# A nanobody against ribosomal protein uS9

The target is small ribosomal subunit protein uS9 from Elusimicrobiota: MGKNEAVRATGRRKNAIAQVRVLPKGEGKITVNAKPVEIYFNGLPHQVRDVRSPLEVIESAKGNDYVVKVIGGGISGQAGAARHAIARALVKVDEKNKKALKAAGFLTRDPRMVERKKSGQPKARKRFQYSKR

The starting nanobody, numbered sequentially along its chain: QVKLQESGGGLVQPGESLTLSCAVSVRLSTVHRMGWYRQAPGKQREMVASIAIDGIAKYLDSVKGRFTVSRDNTKNTVKLQMNSLKPEDTAIYYCNAREYRNNREAEYWGQGTQVTVSS

Backbone model:
């Protein structure tokens, strides 16, 4: 009896890349490169907390297990990449999760970035009647 | 800053019901966990009920089946329905909220509301 329909996602932070596979009917366990997350990060509480933080935002996520593979980057980057991967996977699990995960900053790859510089120099075209601002 | 204000406490007799309410100063959609804690005289503060943004609730074993926590995102409130109250439920009840800001979890507390169940 082997039905395996895992949700998958990729996350990134600088040079680190993480791939996650979500296993249903779990207990909120996270493994990183075949080790429990606490062991992989050598008990460092900041990195472990970062990786687990999407499960604190989405309580139903604690009903799954997570298998993460990370490559590249350093310890902090890998924790961020893993968090990003898990968060993206949780959006695929249920789109309703997106708003809370975005508000927490776990979906930081928003592509929309608009910045406009205000030019104050060229006044040649009008000296006459242009209103304030 | 998240500000929390509890209401609905009071004096009741055993077996009666109370509804506690917590008004929250920000949209609940950014608050990933709301909870109710209580502290009786001489005891440590304990979690009574919590509810996550996805609606999953958890309860202290001794109140399970009698208390129900809910959130109303339209009114930015979280409620605790307390049925079949017992003298041991006497305590100050505190609303608690948790949200992520700046990649850190921030925790906020209300000032508390007294619930007294006379014996």
């Amino acid at each position: 009896m082997g039905k395996n329909e895992a949700v998958r996602a990729t996350g990134r932070r600088k040079n680190a890349i993480a791939q996650v596979r979500v296993l249903p009917k779990g207990e909120g366990k996270i493994t990183v490169n075949a080790k429990p997350v606490e062991i992989y990060f050598n008990g460092l509480p900041h990195q472990v907390r970062d990786v687990r933080s999407p499960l604190e935002v989405i309580e139903s996520a604690k009903g799954n297990d997570y298998v993460v593979k990370v490559i590249g980057g350093g310890i902090s980057g890998q924790a961020g990449a893993a968090r990003h991967a898990i968060a993206r996977a949780l959006v695929k699990v249920d789109e309703k999760n997106k708003k809370a995960l975005k508000a927490a900053g776990f979906l930081t790859r928003d592509p929309r970035m608009v910045e406009r510089k205000k030019s104050g120099q060229p006044k040649a075209r009008k000296r006459f009647q242009y209103s304030k601002r | 800053q998240v500000k929390l204000q509890e209401s609905g406490g009071g004096l009741v007799q055993p077996g009666e019901s109370l509804t506690l309410s917590c008004a929250v100063s920000v949209r609940l959609s950014t608050v990933h966990r709301m909870g109710w804690y209580r502290q009786a005289p001489g005891k440590q503060r304990e979690m009574v009920a919590s509810i996550a943004i996805d609606g999953i609730a958890k309860y202290l074993d001794s109140v399970k089946g009698r208390f129900t926590v809910s959130r109303d995102n339209t009114k930015n409130t979280v409620k605790l329905q307390m049925n079949s109250l017992k003298p041991e439920d006497t305590a100050i009840y505190y609303c608690n909220a948790r949200e992520y800001r700046n990649n850190r979890e921030a925790e906020y507390w209300g000032q508390g509301t007294q619930v007294t169940v006379s014996s």

Every structure and effect described here comes from computational prediction, not measurement.

## CDR3 and the patch around F106

The binder's N103 hydrogen-bonds to the target's R83. Should we worry that N103V will spoil binding?

No, it is predicted to enhance it. Valine packs against the target's R83, G105 and F106 and makes a backbone hydrogen bond with A104, although the binder's S29 slips off K99. This patch seems to suit a small nonpolar side chain. The design becomes the parent, the best so far and the base for further changes.

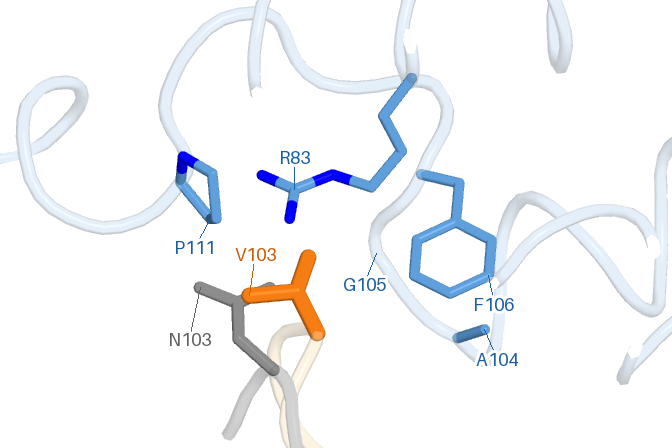
N103V beside the target's R83, A104, G105 and F106, with the old side chain gray, the new one orange and target residues blue. Each close-up shows one of several predicted models, with close polar atoms joined by dashes; the text counts only contacts that most of the models share.

The binder's Y100 rests on the target's S53, V57, A104 and F106, near V103. What do Y100N and V103S together do to predicted binding?

Decline, and steeply. The model cannot place this binder reliably, so the parent stays. Both changes put small polar groups against a largely nonpolar surface, a likely cause, though their shares cannot be separated.

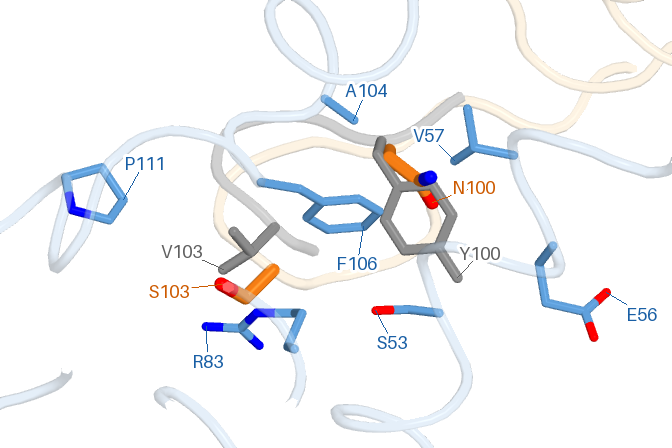
Y100N and V103S overlaid on the parent's pose, near the target's V57, R83, A104 and F106.

## CDR1 and CDR3 around V57

The binder's H32 packs on the target's V57 and hydrogen-bonds to the backbone of E56, while its N102 only grazes A104. Is H32R with N102K bad news?

Yes, predicted binding is far worse, with no dependable pose. Long, charged side chains may fit poorly here, but either change could be responsible. Neither is kept.

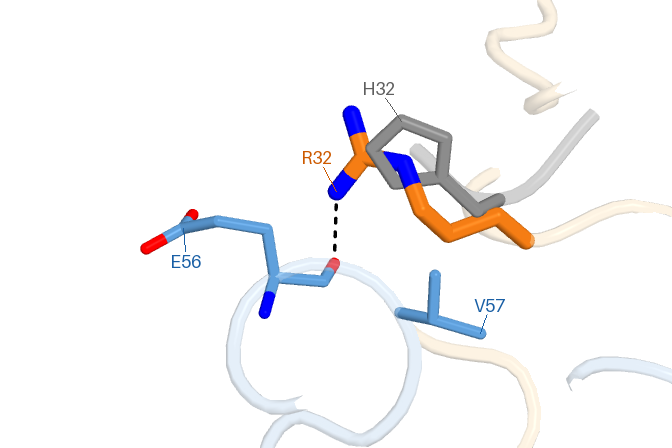
H32R beside the target's E56 and V57.

Is there cause for concern in pairing H32Y with V103D, replacing the histidine on V57 and the valine on R83, G105 and F106?

Yes, binding is predicted to worsen, and the parent stands. The pose shifts. Tyrosine packs on the target's E56 and V57 without the backbone hydrogen bond, and aspartate forms a salt bridge with R83 in place of valine's contacts. The new charge pair apparently does not repay what is lost.

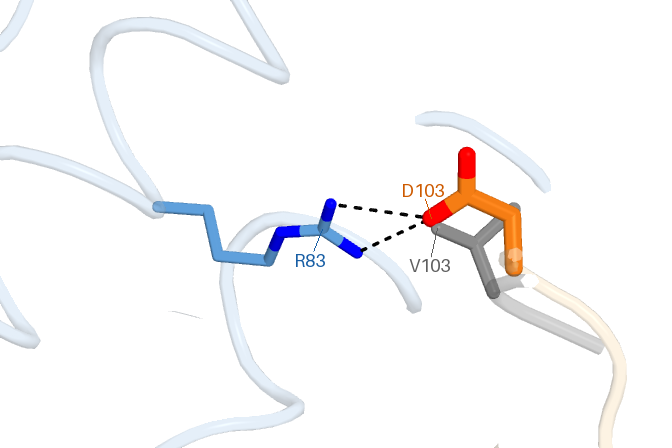
V103D beside the target's R83, with the old binder overlaid on the new pose.

The binder's R33 forms a salt bridge with the target's E59 and lies near the like-charged K62. What is the forecast for R33L plus Y100H, which also replaces the ring on V57 and F106?

Decline, and a large one. No trustworthy pose emerges, and the pair is dropped. Leucine cannot make the salt bridge and histidine is smaller and more polar than tyrosine, so either could contribute.

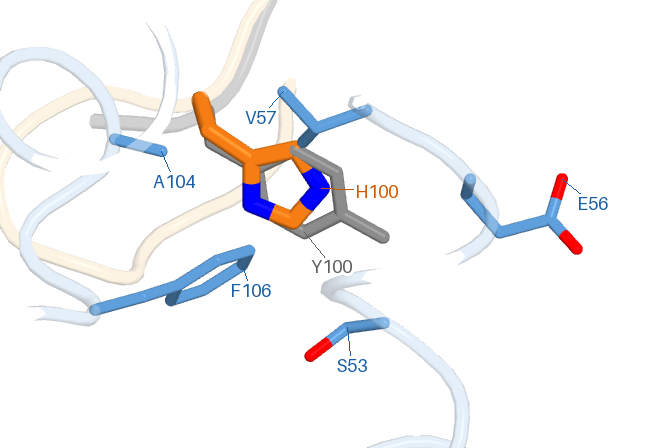
Y100H overlaid on the parent's pose, near the target's S53, V57, A104 and F106.

Y100F removes the hydroxyl from that same ring, and A106S alters a binder residue with no lasting target contact. Is the pair bad news?

No, the prediction is good news, and this becomes the parent. Phenylalanine keeps tyrosine's contacts and also touches the target's E56, while the binder's S106 makes no stable contact. A purely nonpolar ring plausibly suits the patch better, but serine's part is not tested separately.

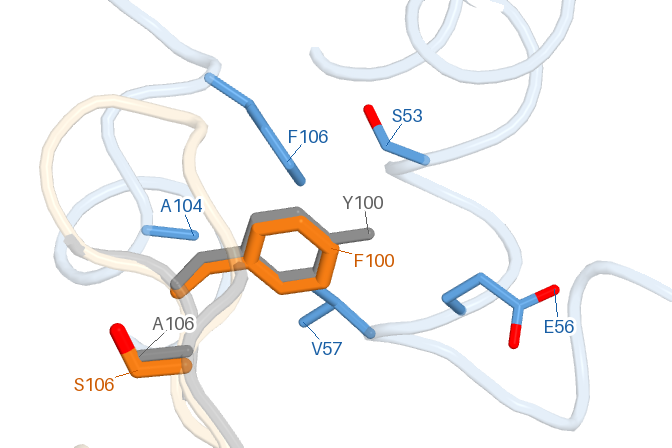
Y100F and A106S, with the target's S53, E56, V57, A104 and F106.

## The K99 helix and neighboring loops

In this parent, the binder's S29 touches the target's K99, and its I53 touches A100. Should S29W with I53V make us uneasy?

No, binding is expected to improve, and both changes carry forward. Tryptophan covers the target's K99 and A100, valine keeps the A100 contact, and the binder's T30 now meets A103. Broader packing along this helix may explain the gain, though neither change is isolated.

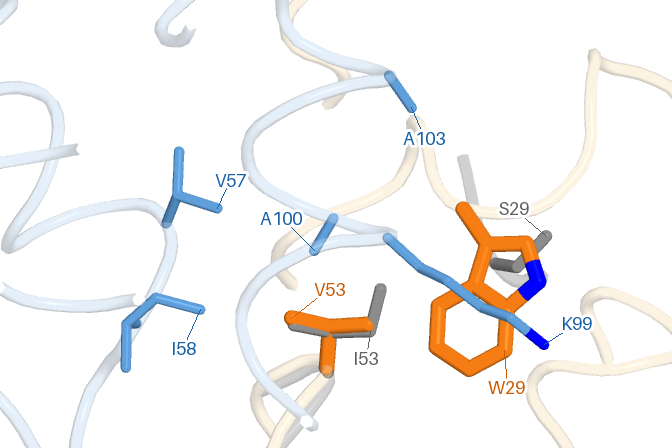
S29W and I53V near the target's K99, A100 and A103.

The binder's I56 packs on the target's E59 and S60, and its F100 covers the V57 and F106 patch. How would one word sum up I56K with F100K?

Decline. The predicted loss is large, with no reliable placement, so the parent remains. Lysine at 56 might seem a match for E59, but lysine at 100 would put a charge on a nonpolar surface, which could be damaging by itself.

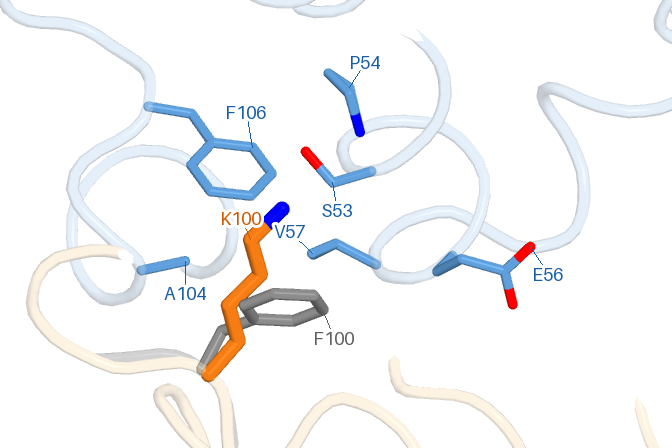
F100K overlaid on the parent's pose, near the target's S53, V57, A104 and F106.

Neither G55 nor E99 of the binder holds a steady contact with the target. Do G55E and E99R spell bad news?

No, predicted binding improves, making this the parent. The new side chains form no steady contacts either. Elsewhere, the binder's W29 reaches the target's A103, and its H32 loses the hydrogen bond to E56. These contacts do not clearly explain the gain.

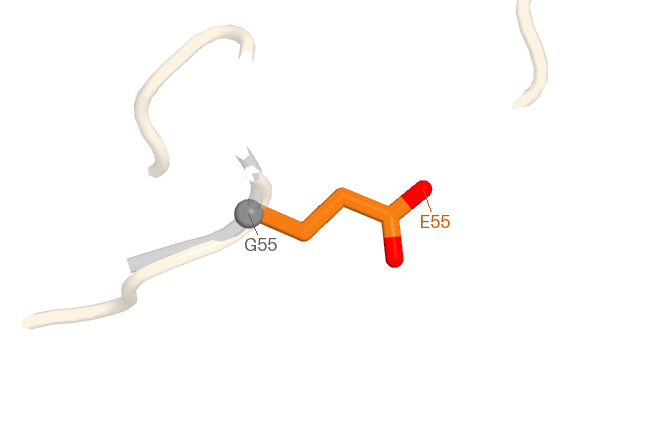
G55E, with no target residue close enough to be drawn.

## The CDR1 side chains

The binder's R33 now pairs with the target's E56, still close to K62. Need we fear R33K?

No, predicted binding is about the same, and arginine stays. Lysine forms salt bridges with E56 and E59 and remains near K62. Either positive side chain seems adequate here.

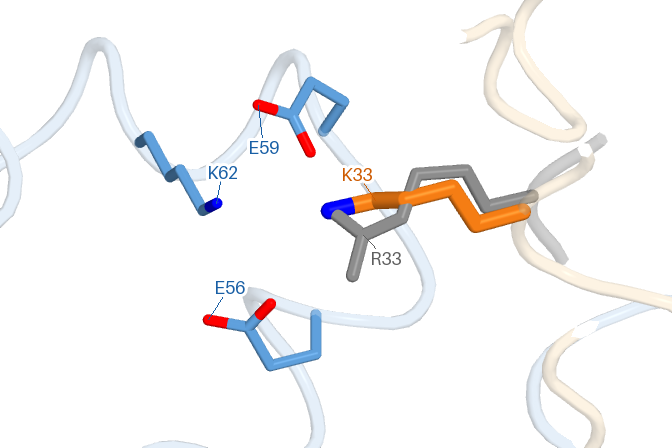
R33K among the target's E56, E59 and K62.

The binder's W29 lies on the target's K99 and A103. What effect is expected from W29F?

None, or close to it. Phenylalanine packs on the same residues, suggesting that the smaller ring is enough. The parent keeps tryptophan.

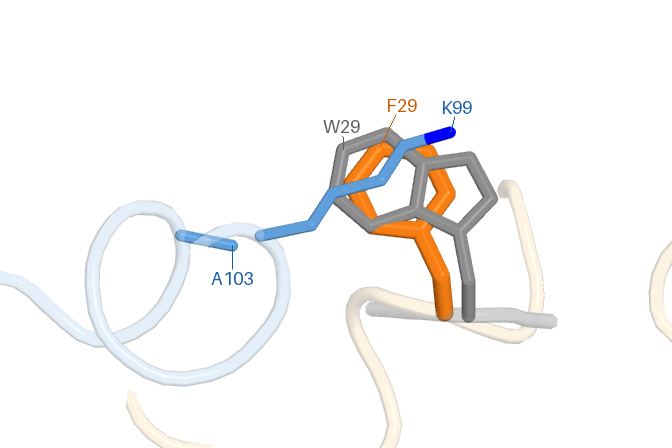
W29F against the target's K99 and A103.

## CDR2 and the S53–S60 stretch

The binder's D54 packs on the target's I58 and E59, hydrogen-bonding to the backbone of E59 and S60 and to the S60 side chain. Is it bad news to combine D54Y with F100L, which replaces the ring on V57 and F106?

Yes, predicted binding falls sharply, and the model settles on no pose. Bulky tyrosine probably cannot reproduce aspartate's hydrogen bonds, and leucine offers less surface than phenylalanine. The pair is discarded.

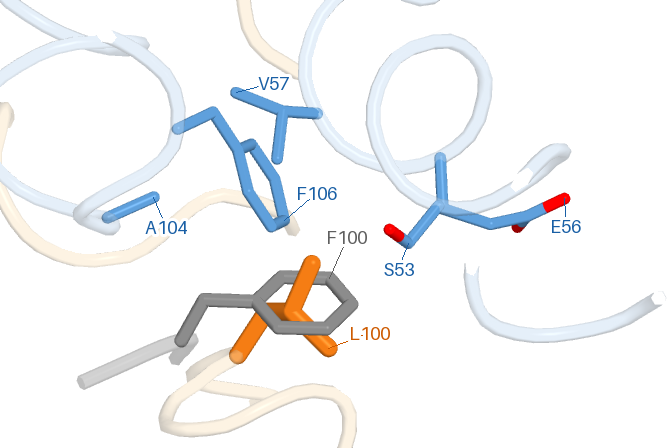
F100L overlaid on the parent's pose, near the target's S53, V57, A104 and F106.

The binder's H32 now just packs on the target's V57, and its I56 lies on E59 and S60. Should H32F with I56T worry us?

Yes, binding is predicted to be far worse, so the parent holds. Phenylalanine touches E56 and V57, but threonine keeps only E59. The binder's D54 also leaves I58, and its N102 loses a backbone hydrogen bond with A104. A loosened CDR2 may be part of the cause, though H32F could matter too.

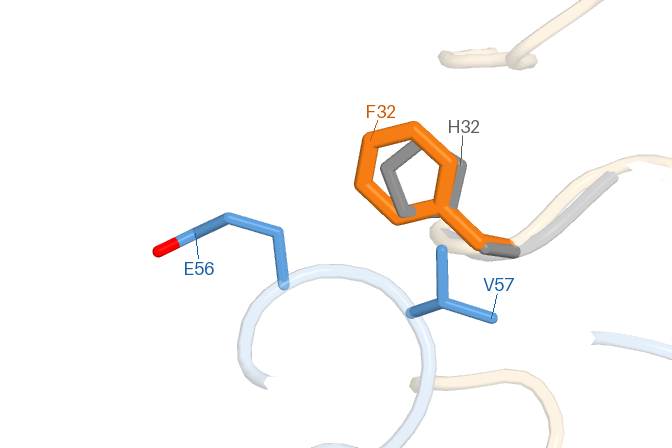
H32F beside the target's E56 and V57.

What verdict describes the predicted effect of I56N alone, replacing the isoleucine on the target's E59 and S60?

Decline. Like threonine, asparagine touches only E59. The binder's A52 loses E59 and its D54 loses I58, suggesting that isoleucine's nonpolar bulk helps seat the whole loop. Isoleucine stays.

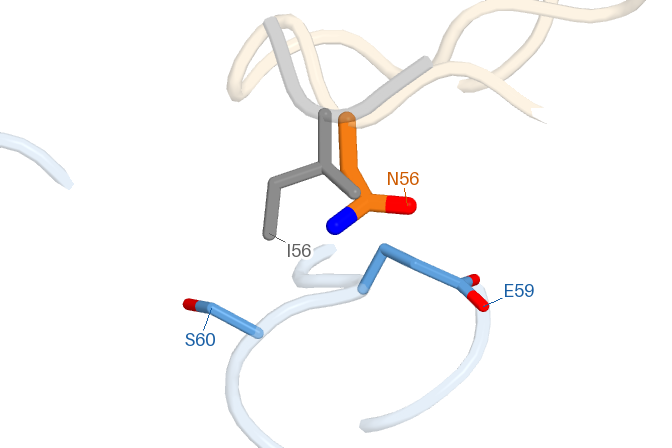
I56N beside the target's E59 and S60.

The binder's F100 spans the target's S53, V57, A104 and F106. Is F100L by itself bad news?

Yes, predicted binding is worse, and the change is dropped. Leucine reaches only V57 and F106. The binder's V103 gives up R83, G105 and its hydrogen bond with A104, and new contacts, V103 with the target's D50 and N102 with R83, do not make up for this. The ring probably both fills the patch and positions CDR3. The loss is milder than with D54Y added, which suggests that D54 matters too.

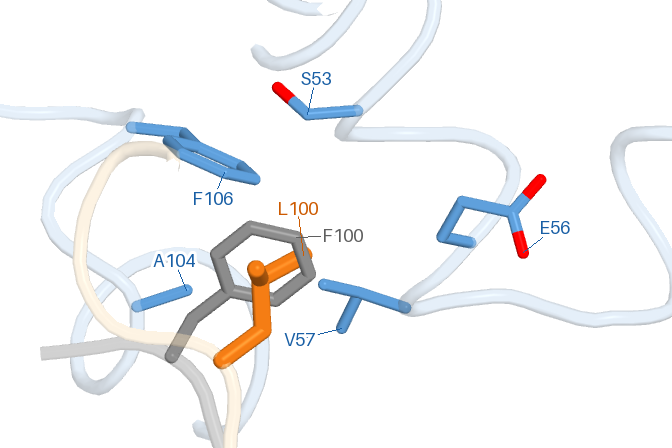
F100L among the target's S53, V57, A104 and F106.

## The whole interface

The best design carries S29W, I53V, G55E, E99R, Y100F, N103V and A106S. It has a confidently modelled interface and is predicted to bind far better than the start.

Its sequence is: QVKLQESGGGLVQPGESLTLSCAVSVRLWTVHRMGWYRQAPGKQREMVASIAVDEIAKYLDSVKGRFTVSRDNTKNTVKLQMNSLKPEDTAIYYCNARRFRNVRESEYWGQGTQVTVSS

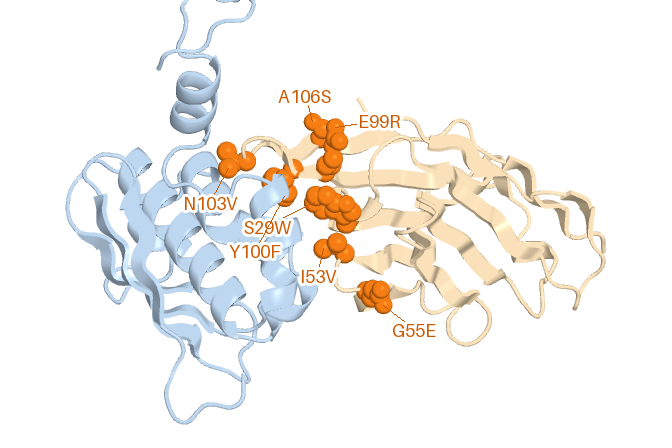
The final complex, with the target pale blue, the binder pale orange and side chains that differ from the start as orange spheres.

In CDR3, the predictions favor phenylalanine at binder position 100, on the target's S53, V57, A104 and F106, and valine at 103, against R83, G105, F106 and P111. Backbone hydrogen bonds from N102 and V103 to the target's A104 accompany this packing.

In CDR2, they favor keeping D54 for its hydrogen bonds and I56 for its packing, both at the target's E59 and S60. The binder's K58 pairs with E59, and its V53 rests on A100.

In CDR1, tryptophan or phenylalanine at 29 suits the target's K99 and A103, and arginine or lysine at 33 suits E56. Histidine is the safest choice at 32, although its replacements appear only alongside other changes.

The predictions argue against leucine at 100 and asparagine at 56. On the weaker evidence of paired changes, they also discourage small polar or charged side chains at 100 and 103, even one that gains a salt bridge, and a bulky ring at 54.